# Reading an antibody interface with an EthD domain-containing protein

The target, an EthD domain-containing protein from Hyphomicrobiales: MKAQYAKRIGFLTKREDMTKEHFVQHWRTVHAQLCKKIPGLKRYAINFIDRDVYPNAGYDGFSELWFESKEAHDASFSSPEGKTLLADLPNFTSTICGVIAYEERFIWPADDGLGSEARLDTGH

The starting antibody Fv, with its heavy and light variable domains: VH: EVQLLESGGGLVQPGGSLRLSCAASGFTFSSYDMSWVRQAPGKGLEWVSSINKDGTYTYYADSVKGRFTISRDNSKNTLYLQMNSLRAEDTAVYYCARIRNKAKPGYGYLDVWGQGTTVTVSS VL: QAVLTQPASLSASPGASASLTCTLRSGINVGKKDIFWYQQKPGSPPQYLLRYKSDSDKQQGSGVPSRFSGSKDASANAGILLISGLQSEDEADYYCMINRDGVRVFGGGTKLTVL

Computed backbone of the complex, before any changes:
Amino acid sequence: MKAQYAKRIGFLTKREDMTKEHFVQHWRTVHAQLCKKIPGLKRYAINFIDRDVYPNAGYDGFSELWFESKEAHDASFSSPEGKTLLADLPNFTSTICGVIAYEERFIWPADDGLGSEARLDTGH
Amino acid sequence: EVQLLESGGGLVQPGGSLRLSCAASGFTFSSYDMSWVRQAPGKGLEWVSSINKDGTYTYYADSVKGRFTISRDNSKNTLYLQMNSLRAEDTAVYYCARIRNKAKPGYGYLDVWGQGTTVTVSS
Amino acid sequence: QAVLTQPASLSASPGASASLTCTLRSGINVGKKDIFWYQQKPGSPPQYLLRYKSDSDKQQGSGVPSRFSGSKDASANAGILLISGLQSEDEADYYCMINRDGVRVFGGGTKLTVL
């Protein structure tokens, strides 16, 4: 049995006093930069929901963060980097709903390596 | 005591420029988003511009886009409005206002207002 | 078409109630918006009164009497400021406001006269 990752999903709503463009810009260039620094993060993706197509979706996007375990997730968010990440949320979001999920994969591409960029976890 | 004090208003010809200032005291200025609101003589309130607490994001009413620039200097506790290409319809009292967001981010209200500074655009 | 529409004036007697409406433009659902209310007396800057989204999601401004309250009329697509037990000091201009995609929009204001 392969190790079961703990996956955090953060559902976000945009501040009404921000444009969609500034919400996307802040998430990509500020919040995601802070998120890449939290310890124990193995994979990270952000997802934008087109509210013009889905006006009743309730959220403007969601993040996906993978950790080796729930314990790794909890330690990460208790760290100085995790606290800095959480403190940034009010700068671009009005609400957030964070959950931990354990995904079941039915059709999944093989993990065939990294791009040309440096790895986030450079070792212990 | 929380205070906002506007300055820099005056009489200017159409096409001219003015720079308004708003001196803030009695609170941590760098923790608050800020706004300019104007009121033409005998008319209602019109939102002009807003800026977030670190100055990264600025917003403008369509009536002033491309002519007005909001900025802030958190080391001097001062909000600014650079007004270029002024028109007669820009004649108003200009209020500086603090945006309070504590209960619900992005649902901020203008909780503290200055006394205003008068801008008159007339030939 | 104006984003927010308010009647220009309203009169009511001392001790009565006044109901001030703020109608949102077609295409903006009042049920999804926080409606903010401000009072302005002659010669003074505006003052924040209250915010209303729903009975469970509202906020009274500091020092604002409980006789000021918010509600909504969904069929009219309107926010409502109710002032009960009218006093002479309530004679003022009243503005509604909403936040919308990076902008703040005020209504045209209602002049309330207490006679």

The site centres on a target loop carrying Arg15, Glu16 and Asp17, which form salt bridges with heavy-chain Asp33, light-chain Lys33 and light-chain Arg104, respectively. Nearby lie the target helix bearing His22 and His26 and the stretch around Pro90 and Ser94. Numbering is sequential along each chain and follows no antibody scheme.

All structures and binding outcomes here are computer predictions, not measurements. Each variant is built on and compared with the reference, the best design so far.

## The charged loop and its neighbouring helix

Light-chain D101T replaces an aspartate that forms a salt bridge with target Lys14 and hydrogen bonds with the backbone of Glu16 and Lys20. Does predicted binding rise? No, it falls sharply, and the start remains the reference. The variant has no reliable bound structure, but losing the charge that pairs with Lys14 is a likely cause.

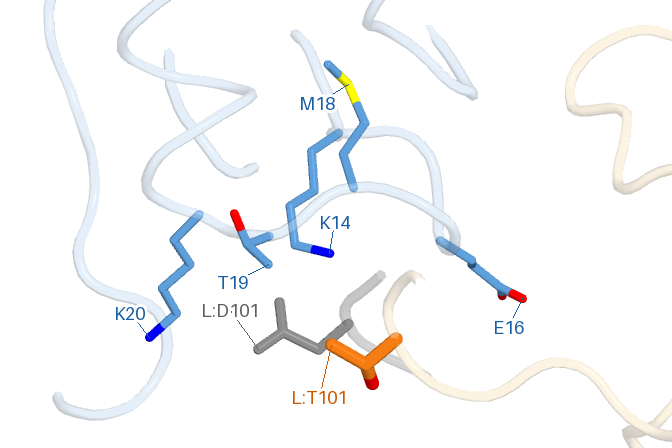
Light-chain D101T near target Lys14, Glu16 and Lys20, with the old side chain gray, the new one orange and target residues blue. Throughout, dashed lines are the polar contacts of just the one model drawn; the discussion ignores those that don't recur across predictions.

Heavy-chain Y57R+G106A changes a tyrosine that rests against target Met18, His22 and His26, hydrogen bonding to the last, and a glycine that grazes the charged loop. Does it bring about stronger binding? No, modelled binding weakens greatly, and the pair is dropped. Its placement is uncertain. Arginine may be a poor substitute for a ring against the helix, though either edit could be responsible.

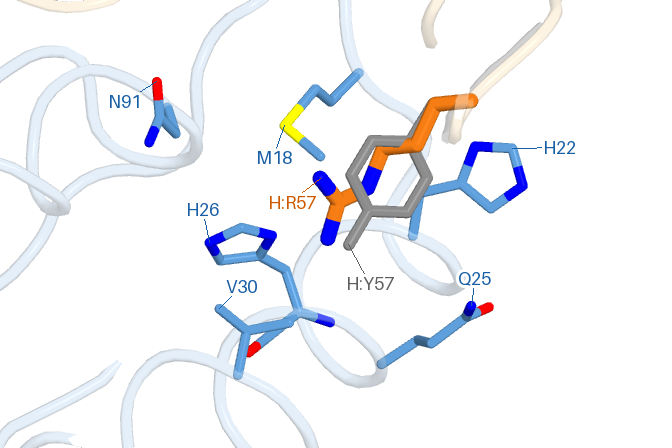
Heavy-chain Y57R, laid onto the reference pose, near target Met18, His22 and His26.

Heavy-chain D33E + light-chain G102Y alters the aspartate paired with target Arg15 and a glycine whose backbone bonds to that of target Glu16. Should this variant bind worse than the reference? Yes, it is predicted to bind far worse and is set aside. No dependable complex emerges. Both edits enlarge a residue beside the loop, so crowding is plausible.

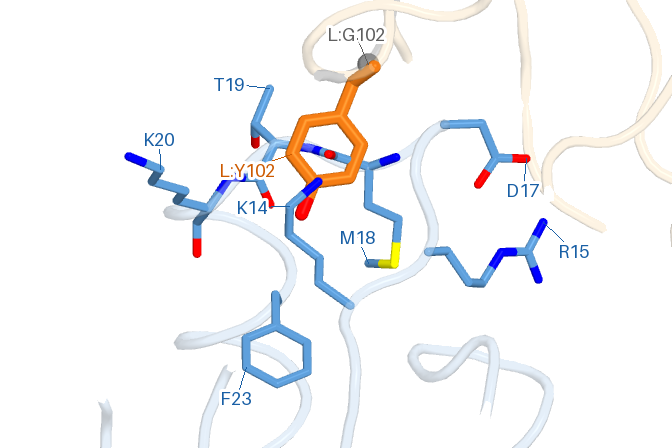
Light-chain G102Y, laid onto the reference pose, near target Asp17, Met18 and Thr19.

Light-chain D101K+R104N replaces the salt-bridge partners of target Lys14 and Asp17. Would it be preferred for engaging the target? No, the reference is expected to bind far better and stays. The new contacts cannot be read with confidence, but reversing one charge and removing the other presumably spoils both pairings.

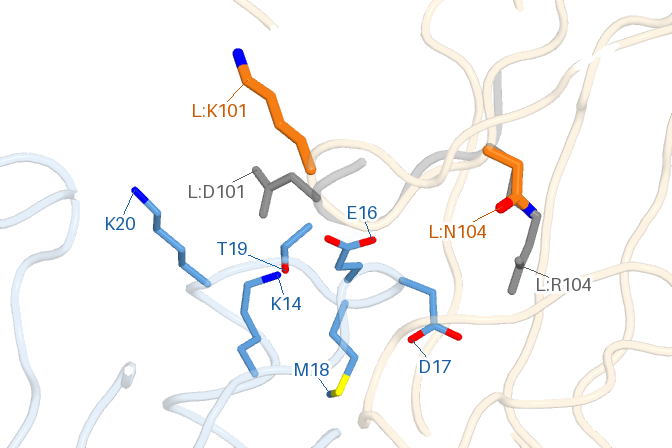
Light-chain D101K+R104N, laid onto the reference pose, near target Lys14 and Asp17.

Heavy-chain Y57K+N101R exchanges the tyrosine on the target helix and an asparagine that brushes target Arg15 and Asp17. Does computed binding drop? Yes, steeply, and neither edit is kept. With no trustworthy pose, the cause is open: the ring is lost again, and the added arginine might also repel target Arg15.

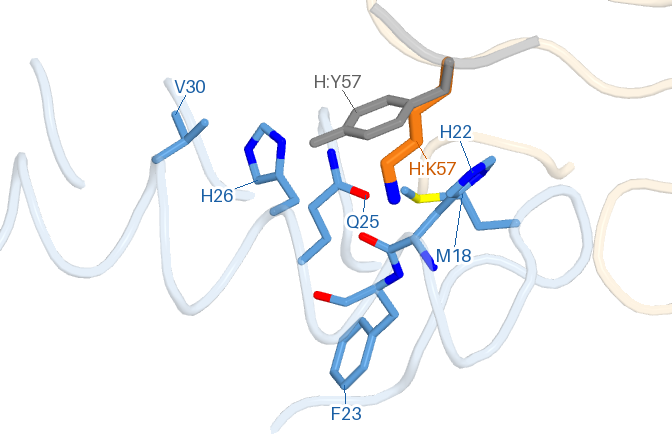
Heavy-chain Y57K, laid onto the reference pose, near target Met18, His22 and His26.

## Around the heavy-chain CDR3 loop

Heavy-chain Y107S+G108H replaces a tyrosine lying against target Glu16 and Ser94 and a glycine with no lasting target contact. Is this variant worse at binding? No, it is predicted to be better and becomes the reference. Heavy-chain Ser107 makes no steady contact, but His108 beside it nestles against target Arg15 and Asp17, hydrogen bonding to Arg15 and the Pro90 backbone. Bridging two parts of the site may outweigh the contacts given up, though the edits are not tested separately.

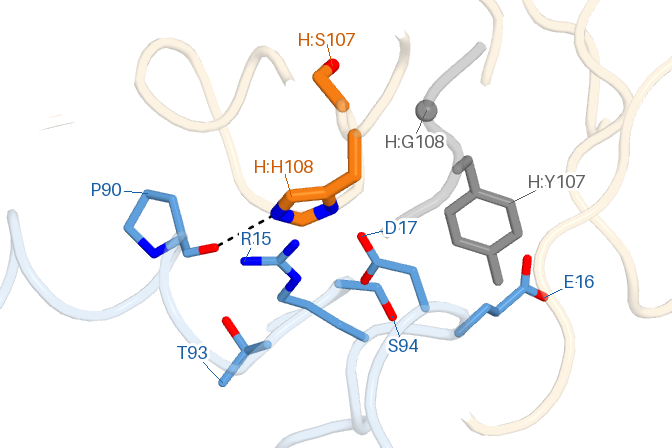
Heavy-chain Y107S+G108H with target Arg15, Glu16, Asp17, Pro90 and Ser94.

Heavy-chain N101M + light-chain R104K changes an asparagine now skimming target Arg15, Pro90 and Asn91, and the arginine paired with target Asp17. Can you tell whether binding rises? In the prediction it stays about flat, so the reference stands. Methionine settles against target Pro90 and Asn91, while lysine keeps the salt bridge, suggesting that either positive side chain can serve there.

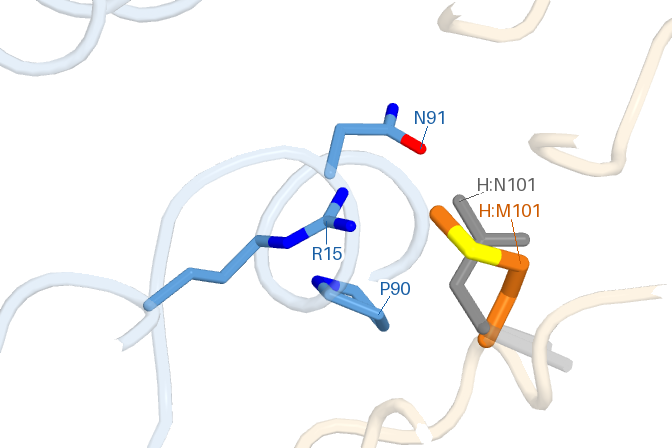
Heavy-chain N101M with target Arg15, Pro90 and Asn91.

Heavy-chain G106Y + light-chain D34N replaces a glycine that just reaches target Ser94 and an aspartate close to target Glu16. Does stronger binding result? Yes, modelled binding strengthens, and both edits carry forward. The tyrosine lies against target Leu89, Pro90, Ser94 and Ile96, with backbone hydrogen bonding to Ser94. The asparagine hydrogen bonds to target Glu16, although light-chain Lys33 loses its salt bridge there. Added packing and relief of charge repulsion could both contribute.

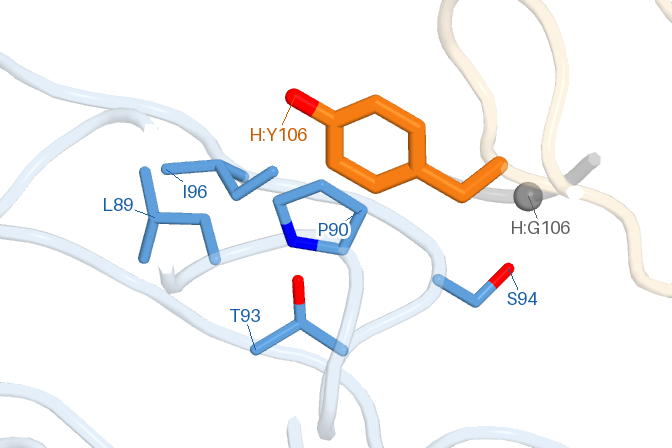
Heavy-chain G106Y with target Leu89, Pro90, Ser94 and Ile96.

Heavy-chain N101V+H108Y alters an asparagine now resting on target Pro90 and the histidine spanning target Arg15, Asp17 and Pro90. Should we expect worse binding? No, it is predicted to be about the same, and the reference is retained. Valine scarcely reaches Pro90. Tyrosine loses the hydrogen bond to Arg15 but keeps the packing and bonds to the target backbone at Pro90 and Thr93, so either polar ring seems to fit.

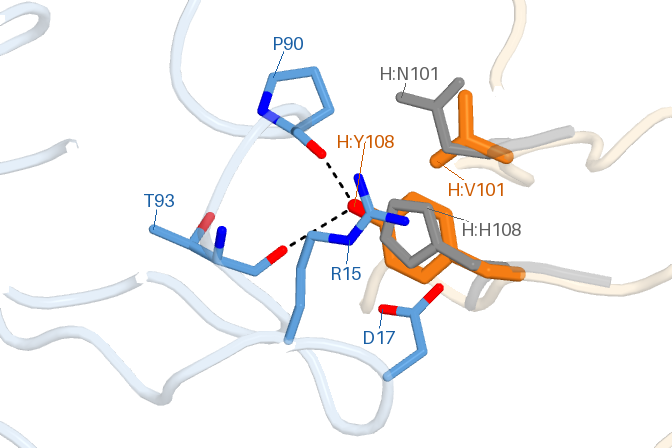
Heavy-chain N101V+H108Y with target Arg15, Asp17, Pro90 and Thr93.

Heavy-chain K102G removes a lysine that has no consistent contact with the target. Would this variant be preferred? No, neither design is predicted to bind appreciably better, and the lysine stays. Glycine is equally out of contact, which probably explains the tie, even though light-chain Asp101 loses its bond to the target Lys20 backbone.

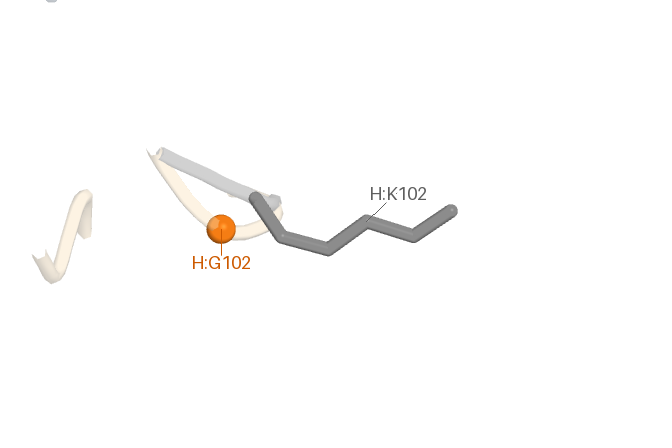
Heavy-chain K102G, with no target residue close enough to draw.

## Around the light-chain loops

Heavy-chain D33E + light-chain G102E lengthens the partner of target Arg15 and replaces a glycine lightly touching target Glu16 through Thr19. Does predicted binding drop? Yes, by a wide margin, and the pair is discarded. Heavy-chain Glu33 keeps the salt bridge but sits near the like charge of target Asp17. Light-chain Glu102 hydrogen bonds to target Thr19, while heavy-chain Tyr57 loses its hold on target Met18 and His26. Repulsion or crowding may shift the fit, but both variants that edit these positions change them together, so blame cannot be divided.

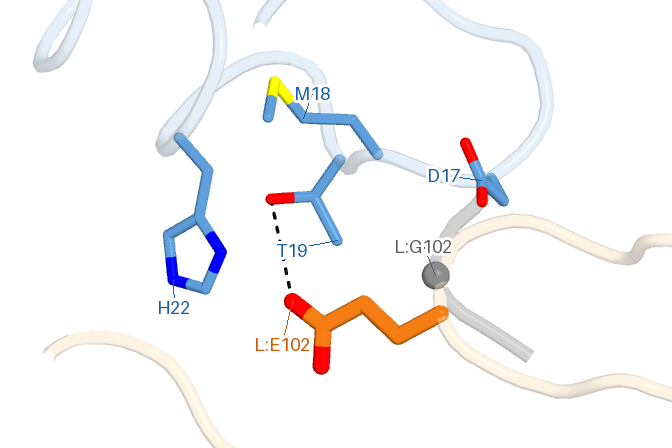
Light-chain G102E with target Asp17, Met18, Thr19 and His22.

Heavy-chain N101I + light-chain N99R replaces two asparagines, the first against target Pro90 and the second against target Glu16 and Asp17. Is it worse at binding than the reference? Yes, it is computed to be much worse and is not kept. Isoleucine only grazes target Arg15. Arginine gains a salt bridge to Glu16, yet heavy-chain Tyr106 and His108 lose contacts with target Leu89 and the backbone of Ser94 and Pro90. Disturbing that heavy-chain loop may cost more than the new bridge repays.

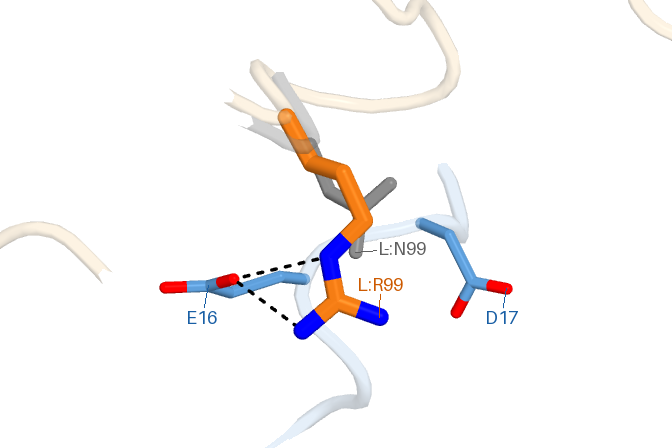
Light-chain N99R with target Glu16 and Asp17.

Light-chain F36Y adds a hydroxyl to a phenylalanine in marginal contact with target Glu16. Does modelled binding rise? No, it falls, and phenylalanine stays. The tyrosine has no steady target contact, and the same contacts of heavy-chain Tyr106 and His108 disappear. The hydroxyl may act indirectly by nudging their loop.

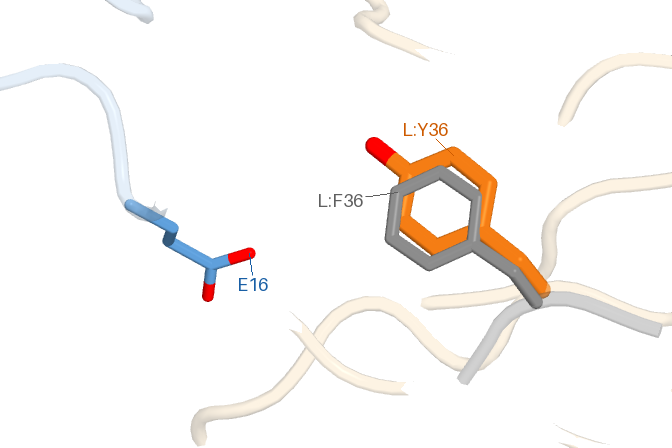
Light-chain F36Y with target Glu16.

Light-chain V103S puts a small polar residue in place of a valine with no stable target contact. Does it bring about stronger binding? Yes, predicted binding improves, making this the reference. Serine only brushes target Asp17, but light-chain Gly102 gains a backbone bond to that residue, and light-chain Lys33 regains its bridge to target Glu16. Light-chain Asp101 gives up its bonds to the target backbone. The benefit probably comes from the surrounding loop settling differently.

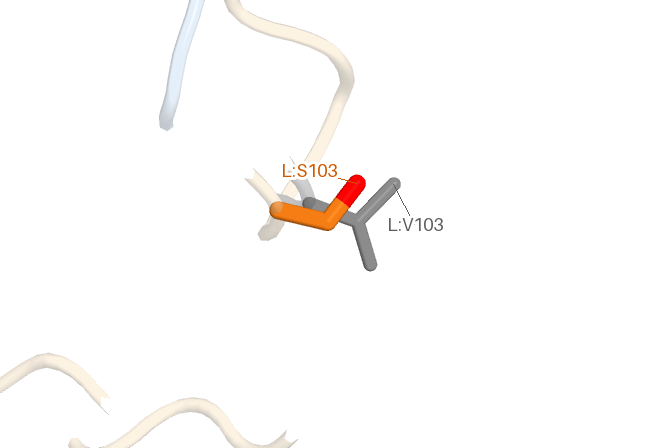
Light-chain V103S, with no target residue close enough to draw.

## The whole interface

The best design overall combines heavy-chain G106Y+Y107S+G108H with light-chain D34N+V103S and is predicted to bind far better than the start, with a confidently modelled interface.

Its sequence: VH: EVQLLESGGGLVQPGGSLRLSCAASGFTFSSYDMSWVRQAPGKGLEWVSSINKDGTYTYYADSVKGRFTISRDNSKNTLYLQMNSLRAEDTAVYYCARIRNKAKPYSHYLDVWGQGTTVTVSS VL: QAVLTQPASLSASPGASASLTCTLRSGINVGKKNIFWYQQKPGSPPQYLLRYKSDSDKQQGSGVPSRFSGSKDASANAGILLISGLQSEDEADYYCMINRDGSRVFGGGTKLTVL

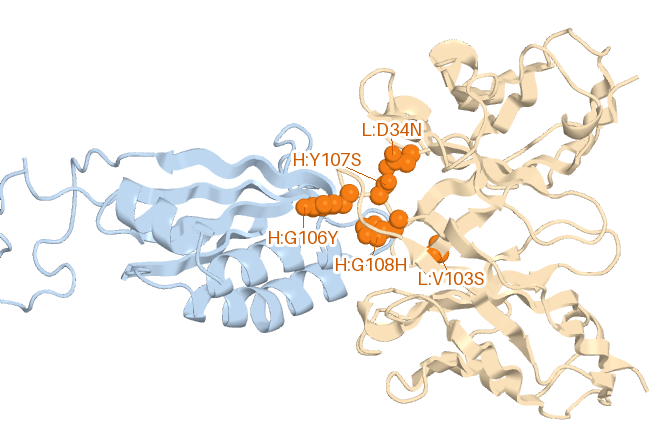
The final complex, with the target pale blue, the binder pale orange and side chains that differ from the start as orange spheres.

The predictions favor matched charges at and beside the target loop: heavy-chain Asp33 for target Arg15, and light-chain Asp101, Lys33 and Arg104 (or perhaps lysine) for target Lys14, Glu16 and Asp17. They also favor neutral polar residues at light-chain 34, 99 and 103. Heavy-chain rings supply much of the packing, with Tyr57 and Tyr59 on the target helix, Tyr106 against target Leu89 and Ile96, and histidine or tyrosine at 108 beside target Arg15.

Avoid light-chain D101T and F36Y, each of which lowers predicted binding alone. On the weaker evidence of paired edits, also avoid a positive charge at heavy-chain 57 or light-chain 99, a longer acid at heavy-chain 33, and large side chains in place of light-chain Gly102.